# Nanobody substitutions against a JAB domain-containing protein

The target is a JAB domain-containing protein from the TACK group.

Target sequence: MKVSMGRMLLEAMLGLAREQHPHEVVLLLRGRTKGDTVRVEDFLVPPLAVGGSGFAEFPLHMLPIDFSIVGTAHSHPSGVLRPSVGDLNHFYGRIMILLAHPYTLTKAAAFNARGERLPIEVRD

Starting nanobody, numbered sequentially: QVQLVETGGGLVQAGGSLRLSCAASGSTSSINFMGWFRQAPGKEREFVATISLSSDFTYYADSVKGRFTISRDNGKNMVYLQMHSLKPEDTAIYYCAAGSLASIRSSEYWQYWGQGTQVTVSS

Predicted starting complex, target first:
Amino acid sequence: MKVSMGRMLLEAMLGLAREQHPHEVVLLLRGRTKGDTVRVEDFLVPPLAVGGSGFAEFPLHMLPIDFSIVGTAHSHPSGVLRPSVGDLNHFYGRIMILLAHPYTLTKAAAFNARGERLPIEVRD
Amino acid sequence: QVQLVETGGGLVQAGGSLRLSCAASGSTSSINFMGWFRQAPGKEREFVATISLSSDFTYYADSVKGRFTISRDNGKNMVYLQMHSLKPEDTAIYYCAAGSLASIRSSEYWQYWGQGTQVTVSS
């Protein structure tokens, strides 16, 4: 399984995380799955997307059913580009994207529910 | 279920200021974000700003950052857009929007919309 997304979309996510630093931000990813590729097309800001410290539990069961939600992204102000146990316990959808300080294009990584890294194809 | 009514639009000289207001009524317990979009003639509706109704989160389009301020009064179910240093390029119909989630890139996911208010900035 691999992830595909536009460069401008990824830069917008990194920019939002940079503006909220050092607070963590949590985003929902919109897109579609075709074959073994998850195409990320947009992101949404859920309630309580910006908290103090740590990953806040988002009440995903209160969302309307939305088949366009393919996963989540969240920021690591610490700069660690690996999911924590807590991150994996709150895994939602098909993919999780981490955005790590200092929020450059090389500080974004995608993971599956087992915490295994997935390739990201960044489209121009 | 949720009705949004904008007020405060009008004609203003370049460099001037306006304050838009959006009143929400009806079943407002299900909305978590309010925001502003705008649409100039012949263009797509574009994001301007959003505010969380339950946290300190705000976000602005780059084109308005530093000039516009979004704020809220939850006791009155009101959201405001204070606009300063207005430019002719800010001329548009401004729409209030509400939803359980915010999209800062497109209007498609926002659940409720107002009728819009015209802002015209003359040079």

All structures and outcomes here come from prediction, and none has been measured in an assay.

## Design 1: Ser100 to Asn, Tyr109 to Phe

These two CDR3 substitutions leave the design level in silico with the starting nanobody, which remains the reference. Position 100 only grazes target Pro47 either way. Phe109 keeps the ring contacts with target Arg30 and Leu44, trading the hydrogen bond to Asp66 for contact with Phe67. That bond appears dispensable in this setting.

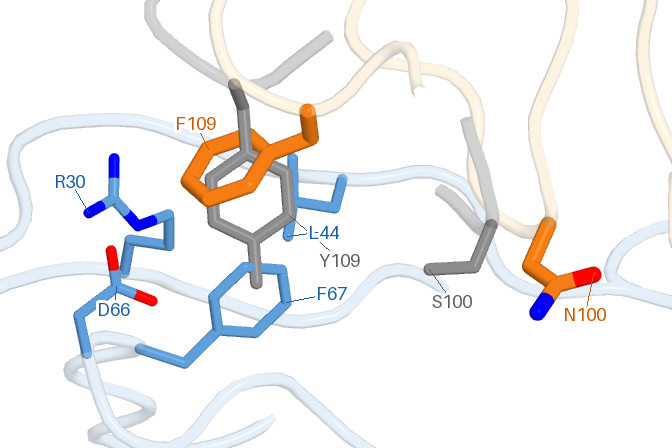
Tyr109 to Phe and Ser100 to Asn, with target Arg30, Leu44, Asp66 and Phe67; old side chains are gray, new ones orange and target residues blue. Throughout, dashed lines are the polar contacts of just the one model drawn; only those that persist from model to model count as bonds in the text.

## Design 2: Ser103 to Trp

Tryptophan at this CDR3 position is predicted to destabilize the complex severely. The serine lies at the edge of contact with target Asp42, Phe43 and Leu44, and the variant yields no reliable pose. An indole may be too bulky so near this strand.

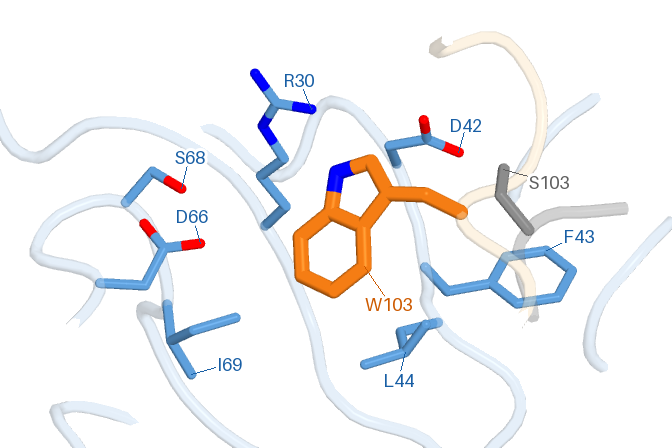
Ser103 to Trp, with target Arg30, Asp42, Phe43, Leu44 and Asp66.

## Design 3: Ala102 to Val

With valine at CDR3 position 102, the design comes out ahead in the prediction and becomes the reference. Both residues form a backbone hydrogen bond with target Val45. Elsewhere, binder Phe57 reaches target Leu16, while binder Glu108 approaches the like-charged target Asp42. The contacts do not clearly explain the gain, though a β-branched residue may favor the extended backbone that such pairing needs.

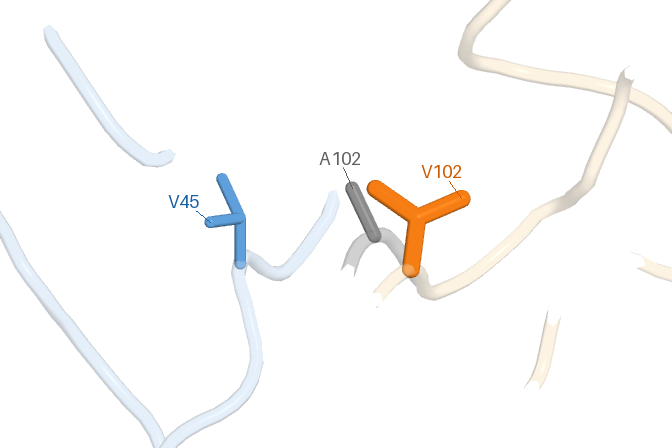
Ala102 to Val, with target Val45.

## Design 4: Ser100 to Trp, Arg105 to Ile

This CDR3 pair underperforms the reference in silico. Trp100 gains contact with target Pro47, but Ile105 merely rests against target Asp42, giving up arginine's salt bridge there and its contacts with Leu9 and Phe43. Binder Ser103 gains a hydrogen bond to Asp42, while Tyr109 loses its own to target Asp66. Removing the charge pair is a plausible cost, but neither substitution is tested alone.

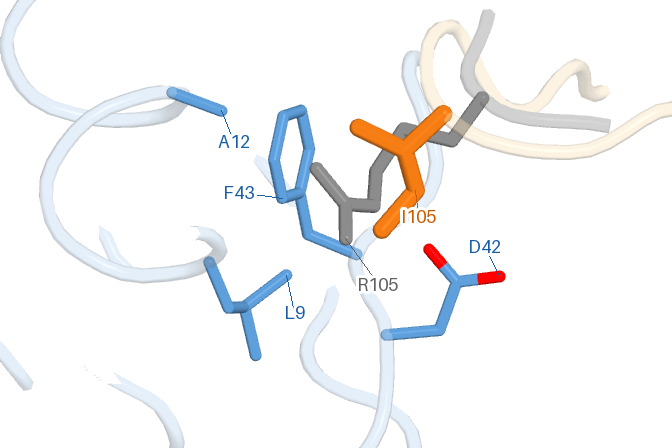
Arg105 to Ile, with target Leu9, Ala12, Asp42 and Phe43.

## Design 5: Phe57 to Gly, Tyr109 to Leu

Glycine in CDR2 with leucine in CDR3 comes out behind in the prediction. Phe57 covers target Leu16, Gln20, Val45 and Val50, whereas glycine holds no lasting contact. Leu109 keeps target Leu44 and adds Phe67, but loses Arg30 and the bond to Asp66. Less buried surface at both sites probably accounts for the decline.

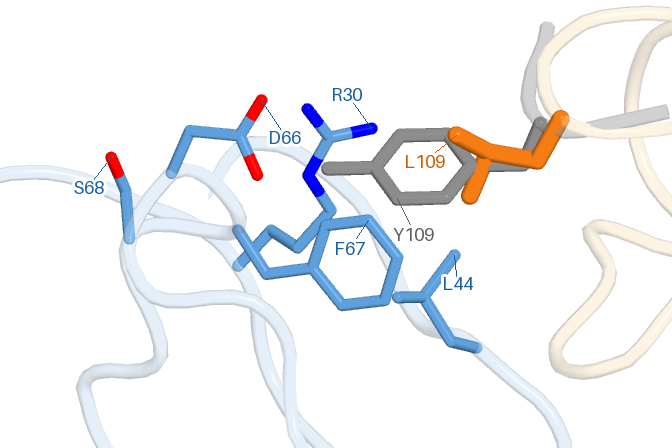
Tyr109 to Leu, with target Arg30, Leu44, Asp66, Phe67 and Ser68.

## Design 6: Phe33 to Leu, Leu101 to Phe

Together, these CDR1 and CDR3 substitutions are predicted to stabilize the complex, and the design becomes the reference. Leu33 retains only target Val45, releasing Pro46 and Pro47. Phe101 gives up leucine's contact with target Leu28 but spreads over Leu44 through Pro47 and Leu63, a nonpolar surface well suited to a flat ring.

The pose also shifts. Binder Phe57 leaves target Gln20 and Val45 and reaches Ala12, and binder Asp56 forms a backbone hydrogen bond to target Glu19, bringing two acids together. The benefit may lie in the rearrangement as a whole.

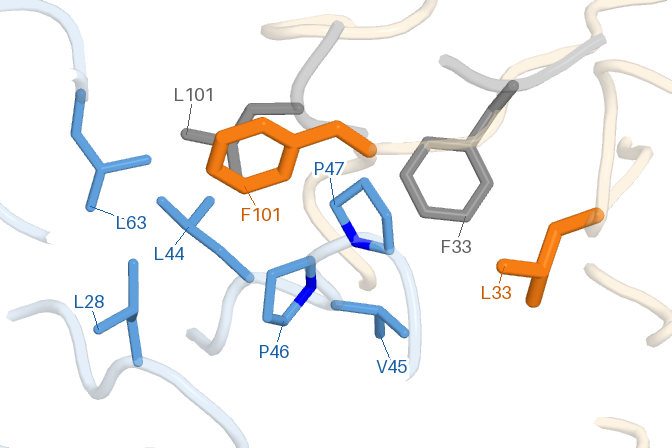
Leu101 to Phe and Phe33 to Leu, with target Leu28, Leu44 through Pro47, and Leu63.

## Design 7: Phe57 to His, Ser103 to Gly

The histidine and glycine combination falls far behind in the prediction. In the reference, Phe57 lies along target Ala12, Gly15, Leu16 and Glu19, and Ser103 hydrogen bonds to target Asp42. No dependable pose remains. A more polar ring on the helix, a lost hydroxyl and a looser CDR3 could each contribute.

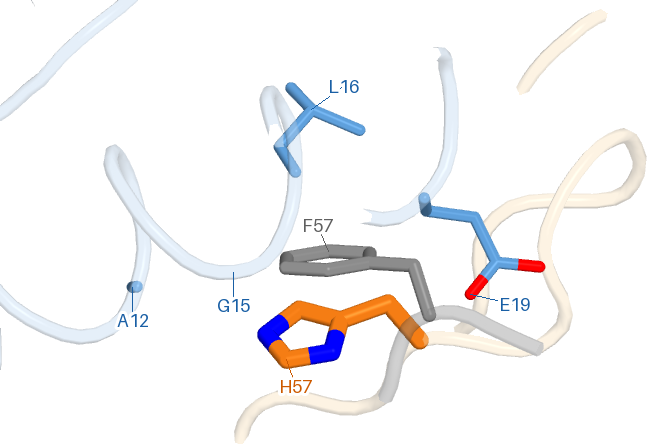
Phe57 to His, with target Ala12, Gly15, Leu16 and Glu19.

## Design 8: Asp56 to Arg, Phe57 to Trp, Ile104 to Val

These substitutions, two in CDR2 and one in CDR3, outperform the reference in silico and are all carried forward. Arg56 keeps the backbone hydrogen bond to target Glu19 without the like-charge pairing. Trp57 keeps the helix contacts, reaches target Phe43 and hydrogen bonds to the backbone of Ala12. The small target residues Ala12 and Gly15 plausibly leave room for the larger ring.

Val104 preserves isoleucine's hydrogen bonds to target Asp42 and Phe43 and its nonpolar contact with Phe43. Binder Tyr59 gains target Leu9, and both Ser103 and Ser106 now bond to target Arg30. The credit cannot be divided among the substitutions.

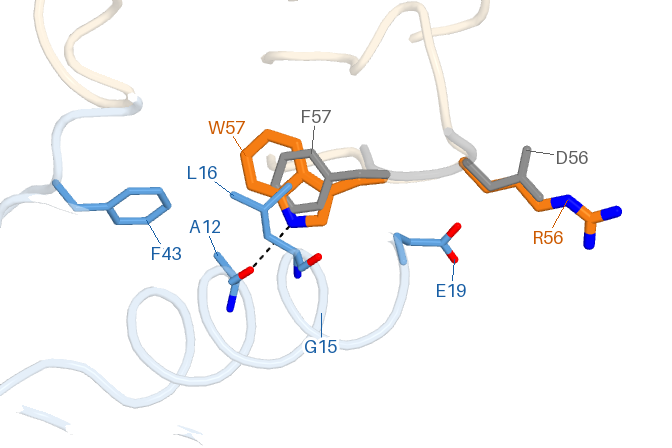
Phe57 to Trp and Asp56 to Arg, with target Ala12, Gly15, Leu16, Glu19 and Phe43.

## Design 9: Ser103 to Phe

Phenylalanine at 103 underperforms in silico. Its ring touches target Arg30, Asp42, Phe43, Leu44, Phe67 and Ile69, but cannot make serine's hydrogen bonds to Arg30 and Asp42. Binder Phe101 and Val102 also lose side-chain contact with target Val45. As with tryptophan, bulk here seems to disturb the fit of CDR3, and the added surface does not compensate.

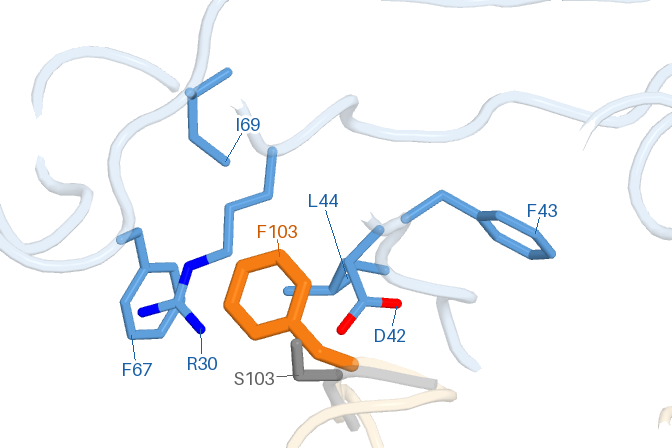
Ser103 to Phe, with target Arg30, Asp42, Phe43, Leu44, Phe67 and Ile69.

## Design 10: Trp57 to Phe, Phe101 to Met, Val104 to Ile

This set is predicted to destabilize the complex strongly. The pose shifts, and Phe57 returns to target Leu16, Gln20, Val45 and Val50, without the bond to Ala12. Met101 contacts target Leu28, Leu44 and Pro46, losing Val45, Pro47 and Pro64. Ile104 still touches target Phe43 but lacks the backbone hydrogen bonds. The contacts resemble those of the starting nanobody, suggesting that the combination no longer supports the newer pose.

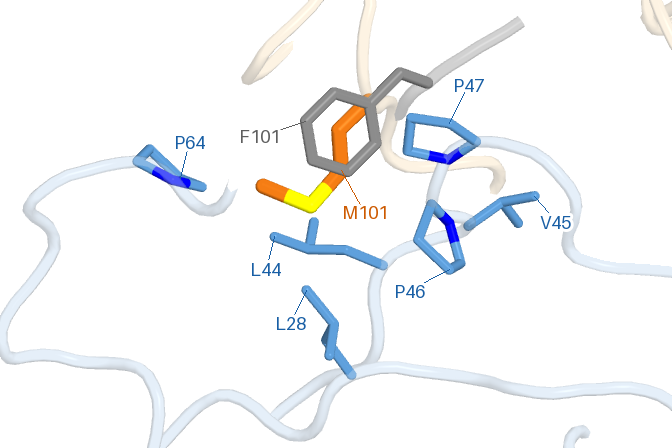
Phe101 to Met, with target Leu28, Leu44 through Pro47, and Pro64.

## Design 11: Ser100 to Leu, Val102 to Leu, Tyr109 to Trp

Enlarging these three CDR3 residues puts the design far behind in the prediction. In the reference, Ser100 skims target Val45 through Pro47, Val102 pairs with Val45, and Tyr109 contacts Leu44 and Pro64 while bonding to Asp66. The variant cannot be placed with confidence, so crowding is only a possible explanation.

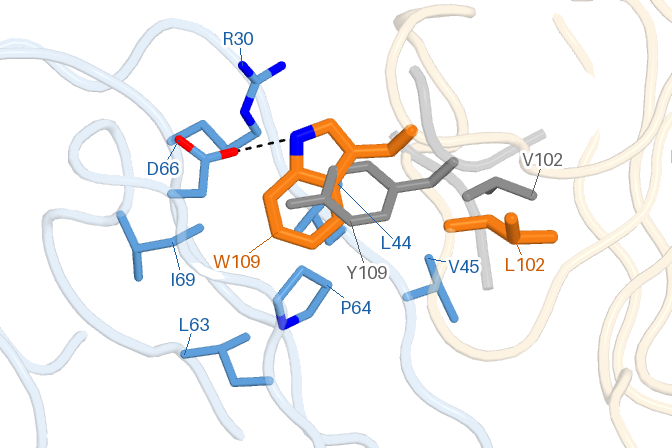
Tyr109 to Trp and Val102 to Leu, with target Arg30, Leu44, Val45, Pro64 and Asp66.

## Design 12: Phe101 to Leu, Val102 to Ala, Val104 to Ile

Restoring the original CDR3 underperforms the reference in silico. Leu101 touches only target Pro46, and Ala102 keeps its backbone bond to target Val45 but loses the side-chain contact. Ile104 retains its hydrogen bonds and adds Val45. With the backbone pairing intact, thinner nonpolar coverage at 101 and 102 is the likely cost, consistent with design 3.

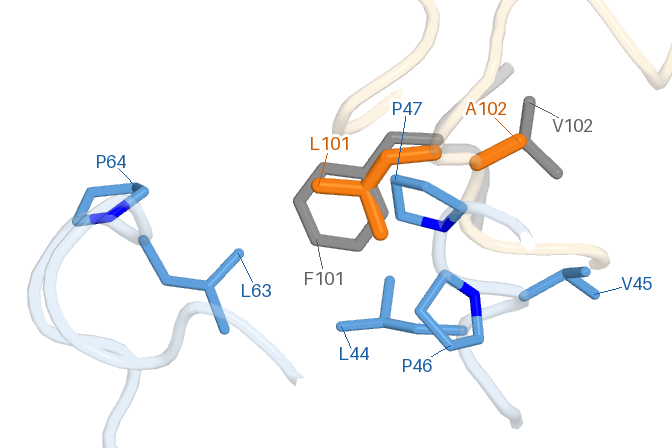
Phe101 to Leu and Val102 to Ala, with target Leu44 through Pro47, Leu63 and Pro64.

## Design 13: Ser55 to Tyr, Phe101 to Leu, Ser106 to Tyr

These CDR2 and CDR3 changes are predicted to destabilize the complex markedly. Position 55 moves from target Glu19 to Gln20, Val45 and a hydrogen bond with the Pro46 backbone. Leu101 holds only target Leu44 and Pro46, and Tyr106 swaps the bond to target Arg30 for contact with Asp42. Binder Arg56 loses its bond to target Glu19, and Trp57 loses Ala12 and Gly15, suggesting that CDR2 is displaced along the helix.

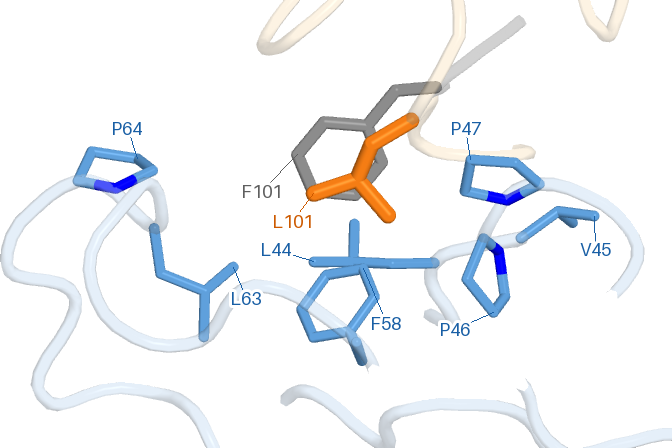
Phe101 to Leu, with target Leu44 through Pro47, Phe58, Leu63 and Pro64.

## Design 14: Tyr59 to Arg, Ser100 to Ala

Arginine in CDR2 with alanine in CDR3 underperforms by a wide margin in silico. Tyr59 covers target Met8, Leu9 and Ala12, while arginine only brushes Ala12. Binder Arg56, Trp57 and Phe101 lose contacts too. Position 100 stays peripheral, so a charge on this nonpolar helix face is the likelier cause, though it is not isolated.

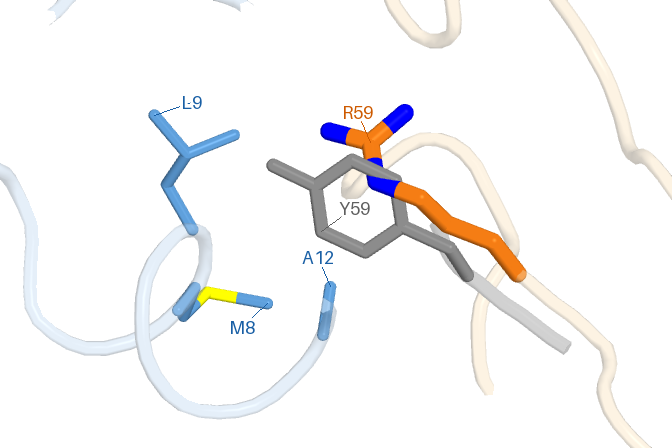
Tyr59 to Arg, with target Met8, Leu9 and Ala12.

## Design 15: Ser106 to Val

Valine at CDR3 position 106 comes out far behind in the prediction. Serine hydrogen bonds to target Arg30, which valine's side chain cannot do, and no trustworthy pose emerges. Since tyrosine also loses this bond, the site may need a residue that is both small and polar.

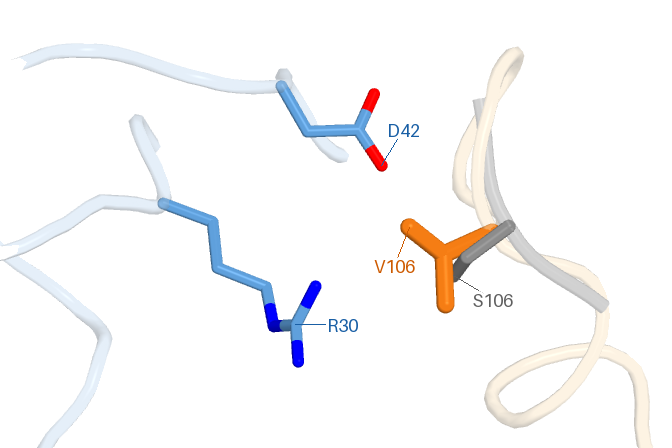
Ser106 to Val, with target Arg30 and Asp42.

## Design 16: Phe101 to Met

Methionine alone at 101 performs about as well in silico as the reference, which is retained. It loses target Leu44 and Val45 but keeps Pro46, Pro47 and Pro64. A long nonpolar side chain that reaches these prolines appears sufficient, so methionine by itself is unlikely to explain design 10.

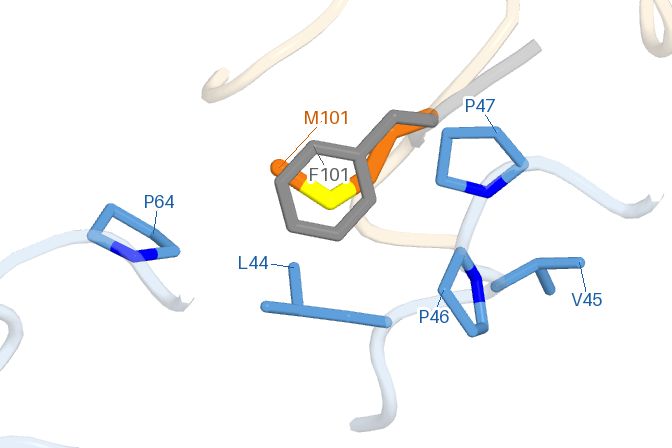
Phe101 to Met, with target Leu44 through Pro47, and Pro64.

## Design 17: Leu33 to Met, Ser103 to Lys, Arg105 to Tyr

These CDR1 and CDR3 substitutions are predicted to destabilize the complex greatly. In the reference, Leu33 touches target Val45, Ser103 bridges Arg30 and Asp42, and Arg105 lies against Leu9 and Asp42. The variant has no credible pose. Lysine would put bulk and positive charge near target Arg30, but the other changes may matter too.

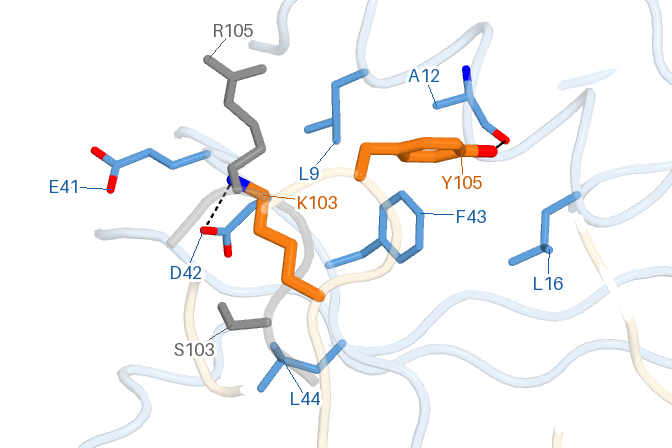
Ser103 to Lys and Arg105 to Tyr, with target Leu9, Ala12, Leu16 and Glu41 through Leu44.

## Design 18: Ser55 to Asn, Phe101 to Ile, Val102 to Trp

This CDR2 and CDR3 combination underperforms heavily in silico. It replaces the residues facing target Glu19, the proline patch and Val45, respectively, and the pose becomes too uncertain to interpret. Tryptophan might obstruct backbone pairing at 102, and isoleucine might fall short of the prolines.

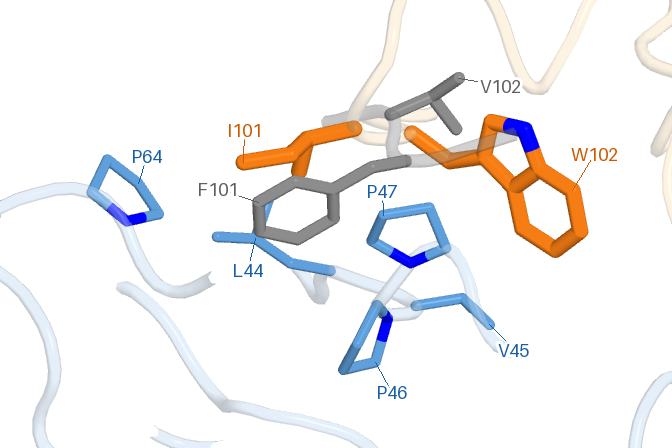
Phe101 to Ile and Val102 to Trp, with target Leu44 through Pro47, and Pro64.

## The final design and what the target favors

Design 8 is the best overall, far ahead of the start in the prediction and with a confidently modelled interface. It carries Leu33, Arg56, Trp57, Phe101, Val102 and Val104.

Final sequence: QVQLVETGGGLVQAGGSLRLSCAASGSTSSINLMGWFRQAPGKEREFVATISLSSRWTYYADSVKGRFTISRDNGKNMVYLQMHSLKPEDTAIYYCAAGSFVSVRSSEYWQYWGQGTQVTVSS

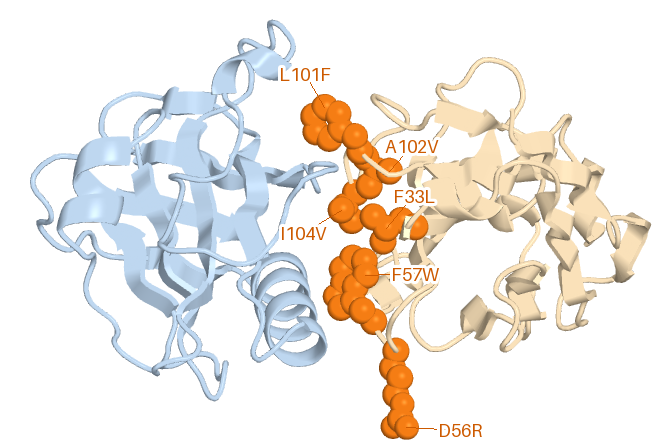
The final complex, with the target in pale blue, the binder in pale orange and side chains that differ from the start as orange spheres.

The predictions favor a CDR3 that forms backbone hydrogen bonds along target Asp42 through Val45, with compact valines at binder positions 102 and 104. Position 101 suits Phe or Met, nonpolar and long enough to reach the target's prolines. Small polar serines at 103 and 106 serve the charged patch of target Arg30 and Asp42. Binder Arg105 and Tyr109 flank this region, although the tyrosine hydroxyl appears optional in the starting pose.

On the target helix, the predictions favor aromatics in CDR2: Trp57 over target Ala12, Gly15 and Leu16, and Tyr59 over Met8 and Leu9. Binder Arg56 avoids placing an acid beside target Glu19. These preferences come from combined substitutions and are less certain individually.

The clearest predicted liabilities are large aromatics at binder position 103 and valine at 106. Combinations that strip the ring from 57 or 59, remove Arg105 or enlarge 102 beyond valine also fare poorly.